Student: The target is a mitochondrial pyruvate carrier from Aspergillaceae, possibly just one domain: MTTPAPAVPSRTLQASALSFIALSIGHTLGGKQWTADPAYTIISNSKPWALGIVGWFQGSAFFFTTGLLHYQWARNPLALRDPTNKAIAVITNAMLWASSSWYFRYGIKENAVVVGLGAVLQGVAVLRSWF
The starting nanobody, numbered sequentially along its chain, is: EVQLQASGGGLVQPGGSLRLSCAASGILSSFNTVSWYRQAPGKQREVVATITSDGLALYQDSVEGRFTISRDMAKNTVYLQMNSLKPEDTAVYFCNAFKIGLYAEDYWGQGTQVTVSS

Computed backbone of the complex, before any changes:
Amino acid sequence: MTTPAPAVPSRTLQASALSFIALSIGHTLGGKQWTADPAYTIISNSKPWALGIVGWFQGSAFFFTTGLLHYQWARNPLALRDPTNKAIAVITNAMLWASSSWYFRYGIKENAVVVGLGAVLQGVAVLRSWF
Amino acid sequence: EVQLQASGGGLVQPGGSLRLSCAASGILSSFNTVSWYRQAPGKQREVVATITSDGLALYQDSVEGRFTISRDMAKNTVYLQMNSLKPEDTAVYFCNAFKIGLYAEDYWGQGTQVTVSS
């Protein structure tokens, strides 16, 4: 009976995890900047204003928790063969591309590039772990 | 280094009109938004009208329909046409230019007093 080889952490999943943590920080700092714009603050204390604040900083939490999940997968890449984890990875990638495309369409080019690069890195890391 | 010069305030009767001007030393299109704020005695400063770099004008509910923000890119000047003035419009009015570079940056003009006396 042969002993299984020790699991080797995925460096690409680790890089993706770190990129999501960095995205969380940048998303939070960027939110502090754009929510200070008078074009947004003119509707302060309205329902749309509150929804924008909540939605944006929930997005920061999304990046952070996604980073933690990719770190977990980095330590055990075979976990990505589970259908639930595959679904999570696909949904994450699709949302990043949708977000990047929407940012690009409306001229928010820095966000479009940064999120798009995150989508590429995450996609490569996940695909490498499926085989 | 951007300088903003606000002018056009004064004393007016209710129902009257005033036109405020804000001349900028820099290029207006380089800012994300240019705005008019006001501050009444004992109250916090509030944005009343804003115009984005692509020309979208937005107004506080209390002034919509009465105030019109506009700009003249050739003169680097933003205007606030204030019609149907009410005593509650009495305040010091400030112009502001807002820009997101590495940081969010605000540039403020001197205030101009608007007094609506009943």
Where do they meet?

Tutor: At target Gln33, Trp34, Ala36, Pro38, Ala39, Thr41 and Ile42, all in helices, and Asp37 in a loop. Every structure and outcome here is computed, not measured.

Student: The first round makes F98Y and Y103G in the binder's CDR3. Phe98 rests against target Ala36, Asp37 and Pro38, while Tyr103 grazes target Gln33. What happens?

Tutor: Predicted binding hardly changes, so the starting design remains the running best. Tyr98 keeps the ring's contacts and adds a hydrogen bond to target Gln33's backbone, while Gly103 stays peripheral.

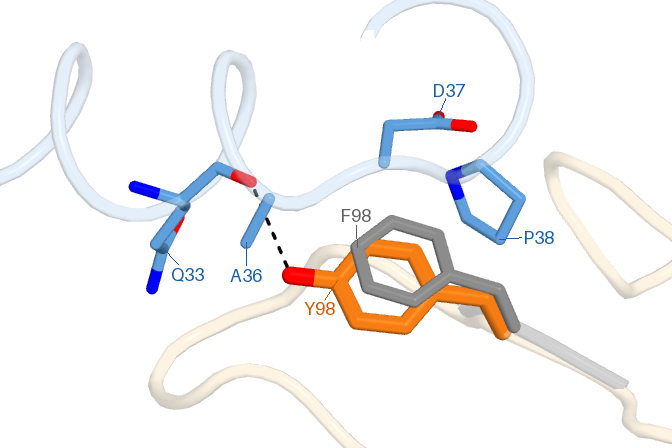
F98Y beside target Gln33, Ala36, Asp37 and Pro38, with the old side chain gray, the new one orange and target residues blue. Here and below, any dashes link polar atoms that lie close in one sampled model; some don't hold up in repeat predictions, and the text doesn't count them.

Student: What about N32D in CDR1 with Y103F? The old residues only brush target Asp37 and Gln33, respectively.

Tutor: The modelled interface deteriorates. Phe103 and binder Ala104 gain backbone hydrogen bonds to target Gln33, but binder Ile100 shifts from that residue to Asp37. Asp32's negative charge near target Asp37 may contribute.

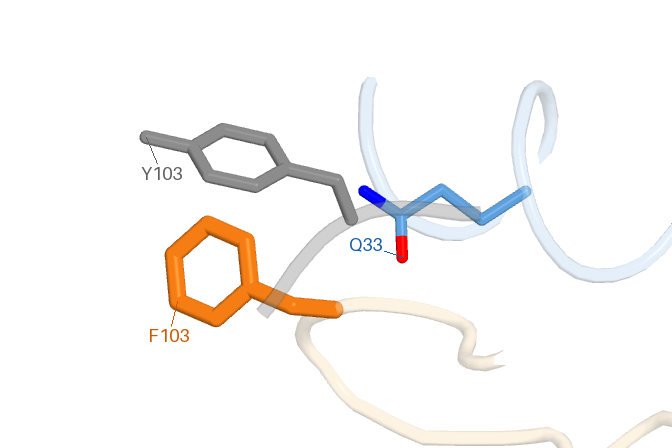
Y103F with target Gln33.

Student: Next come T33G and, in CDR2, L58K. Thr33 hydrogen-bonds to target Asp37, and Leu58 lies against target Ala39 and Ile42.

Tutor: This variant is far less likely to bind, by the model. No reliable pose emerges. Glycine lacks a hydroxyl for the aspartate, a plausible cause, though neither swap is isolated.

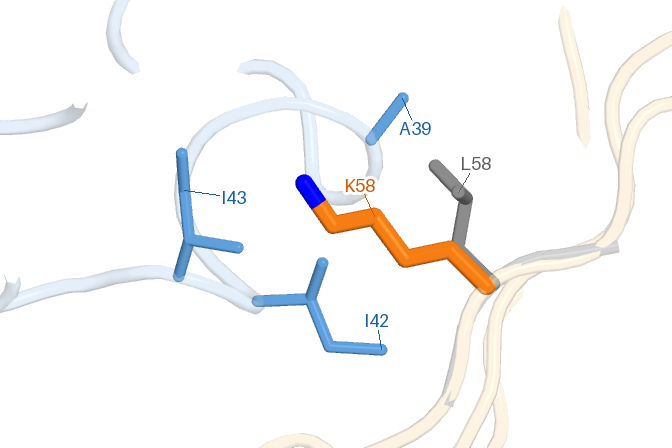
L58K overlaid on the earlier design's pose, with target Ala39, Ile42 and Ile43.

Student: And S35H with L58M? Ser35, in CDR1, touches target Pro38, and Leu58 covers target Ala39 and Ile42.

Tutor: It is predicted to bind much worse. Its placement is uncertain. Methionine resembles leucine, so histidine's ring crowding the proline is the likelier explanation.

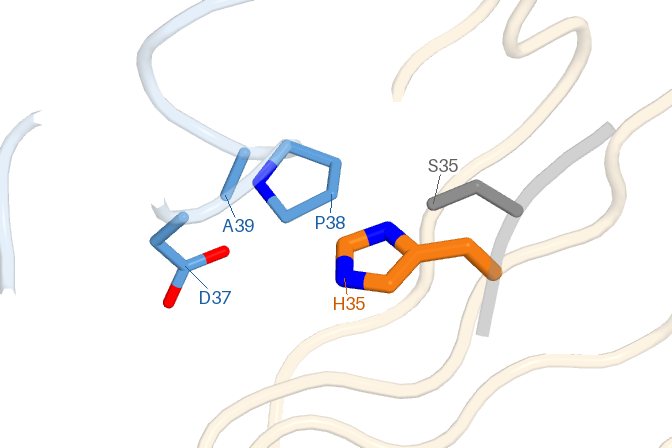
S35H near target Asp37, Pro38 and Ala39.

Student: Suppose T33S accompanies F98Y, changing the hydrogen-bond partner of target Asp37 and the ring over target Ala36, Asp37 and Pro38?

Tutor: The modelled interface improves, and this becomes the running best. Ser33 keeps the hydrogen bond, Tyr98 and binder Gly101 bond to target Gln33, and binder Thr50 reaches target Ala39. Since F98Y brought no gain alongside Y103G, the smaller serine may matter, alone or with the tyrosine.

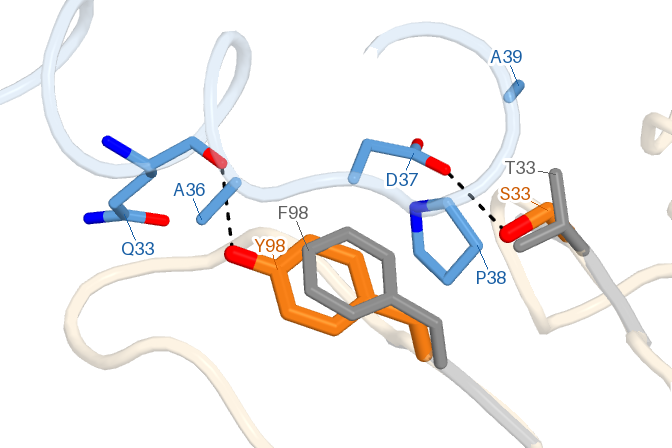
F98Y and T33S with target Gln33, Ala36, Asp37, Pro38 and Ala39.

Student: From there, what do Y98F and I100V do? Tyr98 bonds to target Gln33's backbone, and Ile100, in CDR3, contacts target Gln33 and Trp34.

Tutor: They are predicted to diminish binding. Phe98 keeps its packing but loses the hydrogen bond, the shorter Val100 misses target Trp34, and binder Gly101's bond disappears. Any of these losses could contribute.

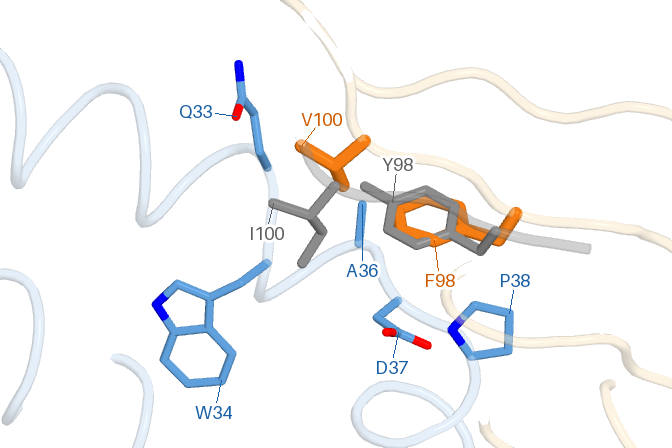
Y98F and I100V with target Gln33, Trp34, Ala36, Asp37 and Pro38.

Student: How about I100E and G101L? Ile100 sits against target Gln33 and Trp34, and Gly101's backbone bonds to that glutamine.

Tutor: This is expected to be a much weaker binder. Glu100 retains both contacts but brings negative charge close to target Asp37, probably causing repulsion. Leu101 merely skims the glutamine.

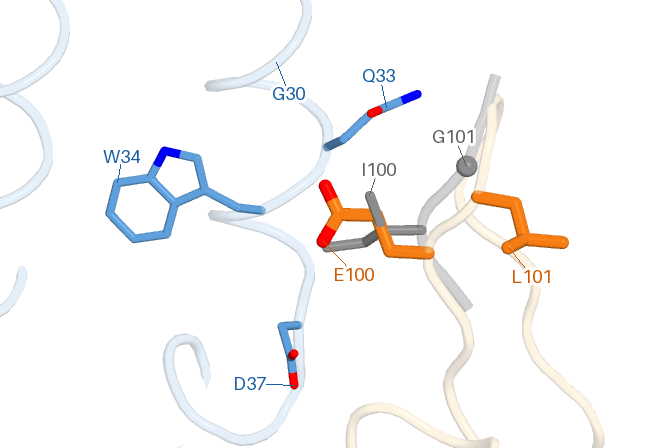
I100E and G101L with target Gly30, Gln33, Trp34 and Asp37.

Student: Then L102F and Y103L, at CDR3 positions that only graze target Gln33 in the running best?

Tutor: Predicted binding is about level, so neither is kept. Phe102 bonds to the glutamine through its backbone and Leu103 stays marginal, suggesting these side chains have some freedom.

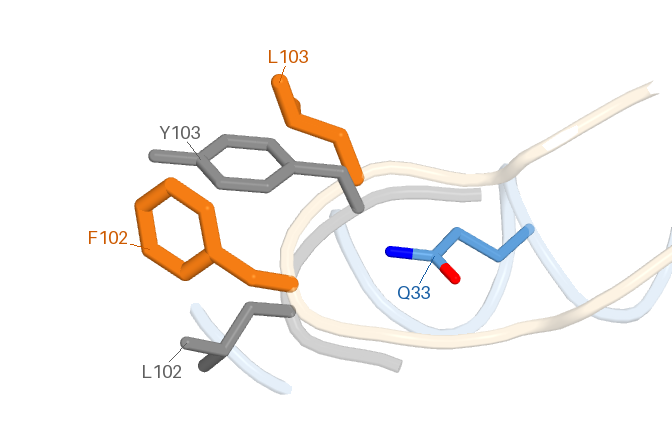
L102F and Y103L with target Gln33.

Student: What of S35N with Y59V in CDR2? Ser35 meets target Pro38, while Tyr59 scarcely reaches target Ile42.

Tutor: The pair is predicted to bind better, and both swaps join the running best. Asn35 and Val59 touch what their predecessors did, while binder Leu58 loses target Ala39 and binder Gly101 loses its hydrogen bond. The contacts don't explain the gain.

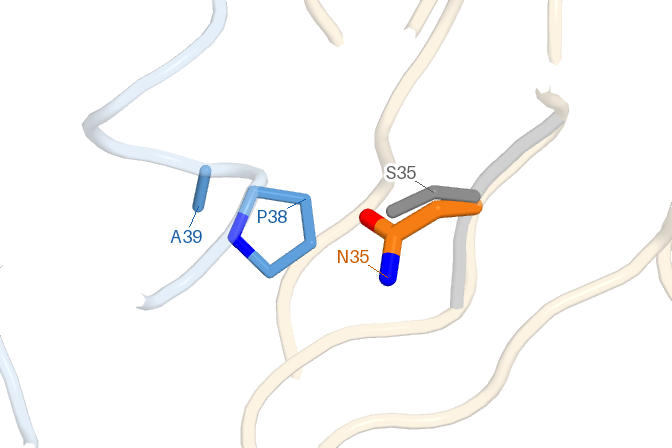
S35N with target Pro38 and Ala39.

Student: Now L58K and I100M. Leu58 leans on target Ile42, and Ile100 on target Gln33 and Trp34.

Tutor: The modelled interface is about as good, and the running best stands. Lys58 reaches target Ile42 and Ile43, presumably through its hydrocarbon stem. Met100 preserves both contacts, and binder Gly101's bond returns. Lysine's acceptance here points toward T33G as the earlier problem, although the background differs.

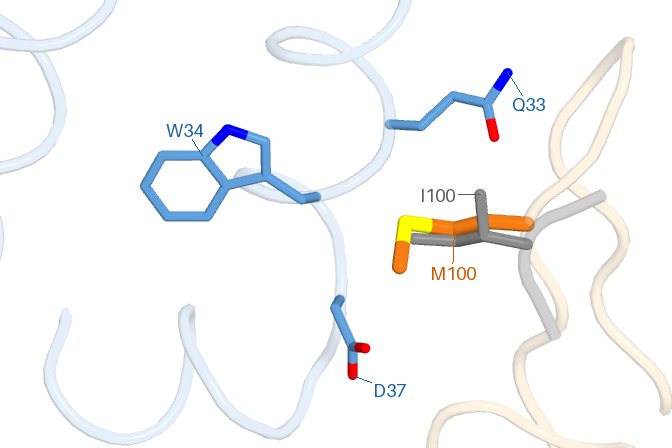
I100M with target Gln33, Trp34 and Asp37.

Student: And Y98N with L102T? Tyr98 covers target Ala36, Asp37 and Pro38, and both old residues hydrogen-bond to target Gln33.

Tutor: Together they are predicted to diminish binding sharply. The nanobody has no dependable pose. Losing the ring seems the likelier cause, since threonine can still offer a backbone bond.

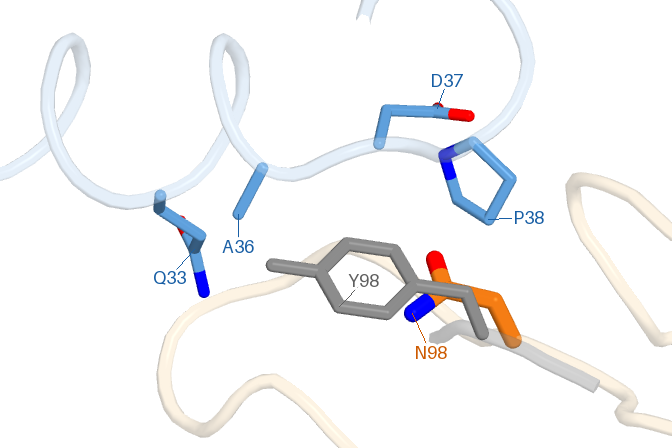
Y98N with target Gln33, Ala36, Asp37 and Pro38.

Student: What follows from I100R and G101P? Ile100 contacts target Gln33 and Trp34, while Gly101 now just brushes the glutamine.

Tutor: The variant is less likely to bind, by the model. Arg100 hydrogen-bonds to target Gln33 but leaves Trp34, and Pro101 makes no lasting contact. Lost nonpolar packing or a stiffened loop could be responsible.

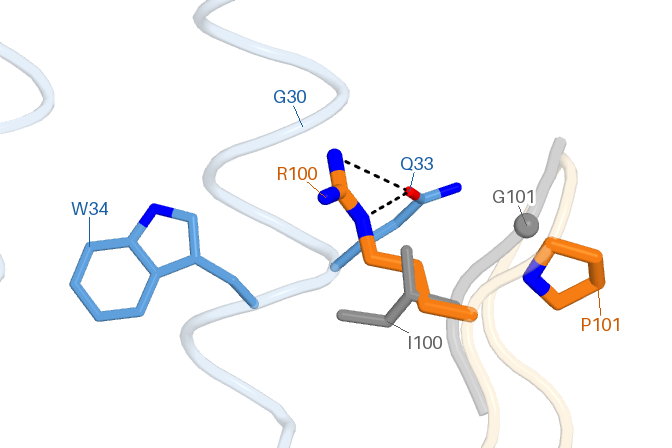
I100R and G101P with target Gly30, Gln33 and Trp34.

Student: Consider Y98F with A104Y in CDR3. Tyr98 bonds to target Gln33's backbone, and Ala104 nestles against the same residue.

Tutor: That design is predicted to bind worse. Tyr104 extends to target Ala36, but Phe98 lacks the hydrogen bond. Both variants returning to phenylalanine fall back, suggesting the hydroxyl helps, though each carries another swap.

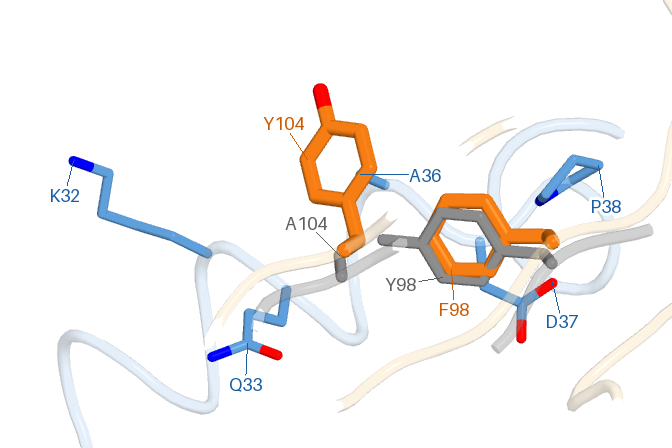
Y98F and A104Y with target Lys32, Gln33, Ala36, Asp37 and Pro38.

Student: What about S33R and Y98N? Ser33 bonds to target Asp37, and Tyr98 spans target Gln33, Ala36, Asp37 and Pro38.

Tutor: The modelled interface deteriorates severely. No convincing arrangement is found. Arginine could complement the aspartate but may be too long, and the missing ring could itself account for the result.

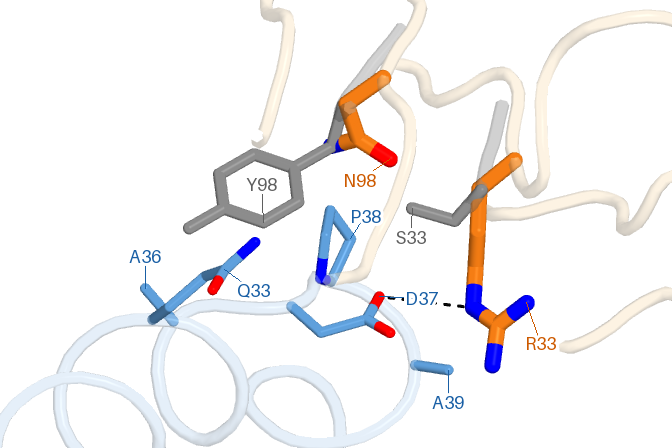
Y98N and S33R with target Gln33, Ala36, Asp37, Pro38 and Ala39.

Student: And S33T with T50I in CDR2? Ser33 bonds to target Asp37, and Thr50 touches target Ala39 and Ile42.

Tutor: A far weaker binder is expected. Yet Thr33 keeps the bond and adds target Ala39, Ile50 adds target Pro38, and binder Gly101's bond reappears. The contacts give no clear explanation, though extra bulk might spoil a close fit.

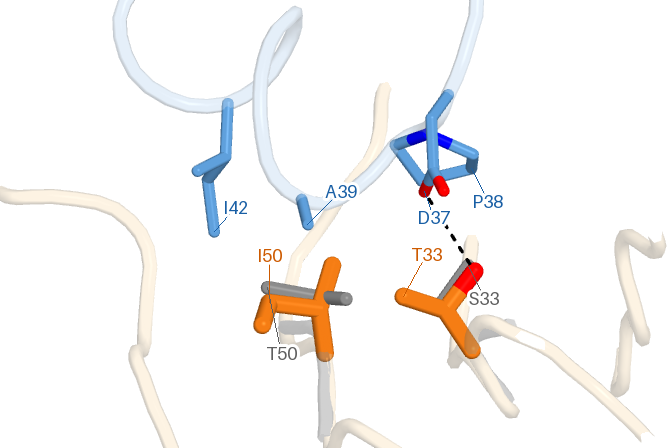
T50I and S33T with target Asp37, Pro38, Ala39 and Ile42.

Student: How do N35E and Y98R fare? Both old residues lie against target Pro38, with Tyr98 also meeting target Gln33, Ala36 and Asp37.

Tutor: They make the design much less likely to bind, by the model. There is no trustworthy pose. Two long, charged side chains probably suit the nonpolar proline poorly.

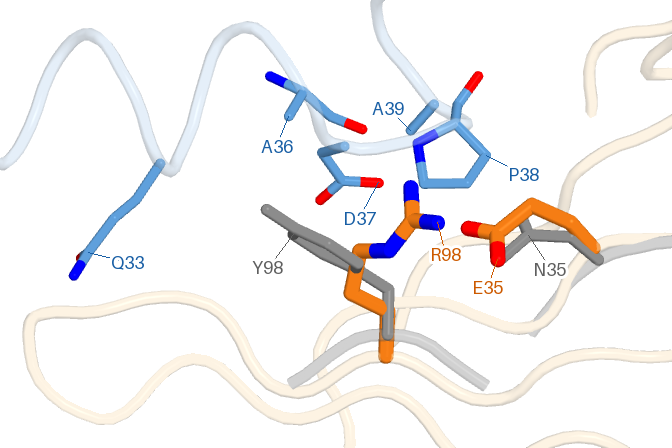
Y98R and N35E overlaid on the earlier design's pose, with target Gln33, Ala36, Asp37, Pro38 and Ala39.

Student: What about S33E and G101K? Ser33 bonds to target Asp37, and Gly101 lightly touches target Gln33.

Tutor: This pair is predicted to bind far worse. Glu33 touches target Ala39 but puts its negative charge beside Asp37, a likely source of repulsion. Lys101 has no stable contact, and binder Tyr98 loses both its hydrogen bond and target Ala36.

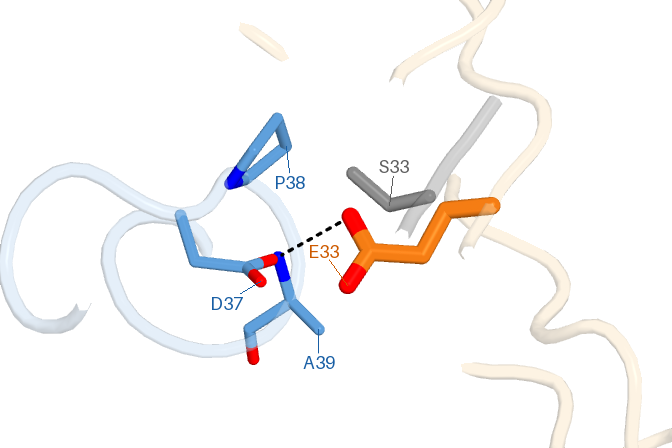
S33E with target Asp37, Pro38 and Ala39.

Student: Which design comes out best overall?

Tutor: The one carrying T33S, S35N, Y59V and F98Y: EVQLQASGGGLVQPGGSLRLSCAASGILSSFNSVNWYRQAPGKQREVVATITSDGLALVQDSVEGRFTISRDMAKNTVYLQMNSLKPEDTAVYFCNAYKIGLYAEDYWGQGTQVTVSS
It is predicted to bind far better than the start, with moderate confidence in the modelled interface.

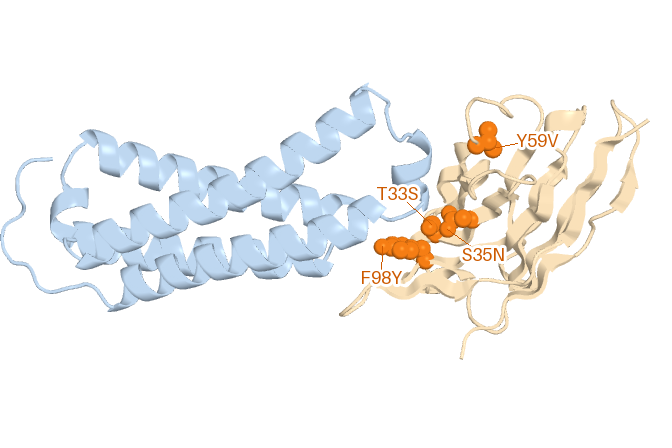
The final complex, with the target pale blue, the binder pale orange and side chains differing from the start as orange spheres.

Student: So what does this target want from a binder?

Tutor: The predictions favor a small hydroxyl side chain at binder position 33 for target Asp37, and tyrosine at 98 to cover target Ala36 through Pro38 and bond to Gln33's backbone. At 100 they favor a nonpolar side chain long enough to reach target Trp34, such as isoleucine or methionine. Binder Asn35 and framework Tyr37 meet target Pro38, while binder Val47, Thr50 and Leu58 cover target Ile42. Asn35 and Val59 are favored as a pair, and binder positions 58, 102 and 103 allow some variation.

Because the swaps come in pairs, individual effects remain inferences. Still, the predictions argue against acidic residues near target Asp37, losing the ring at binder position 98, larger residues at 33 or 50, histidine or glutamate at 35, and replacing Gly101.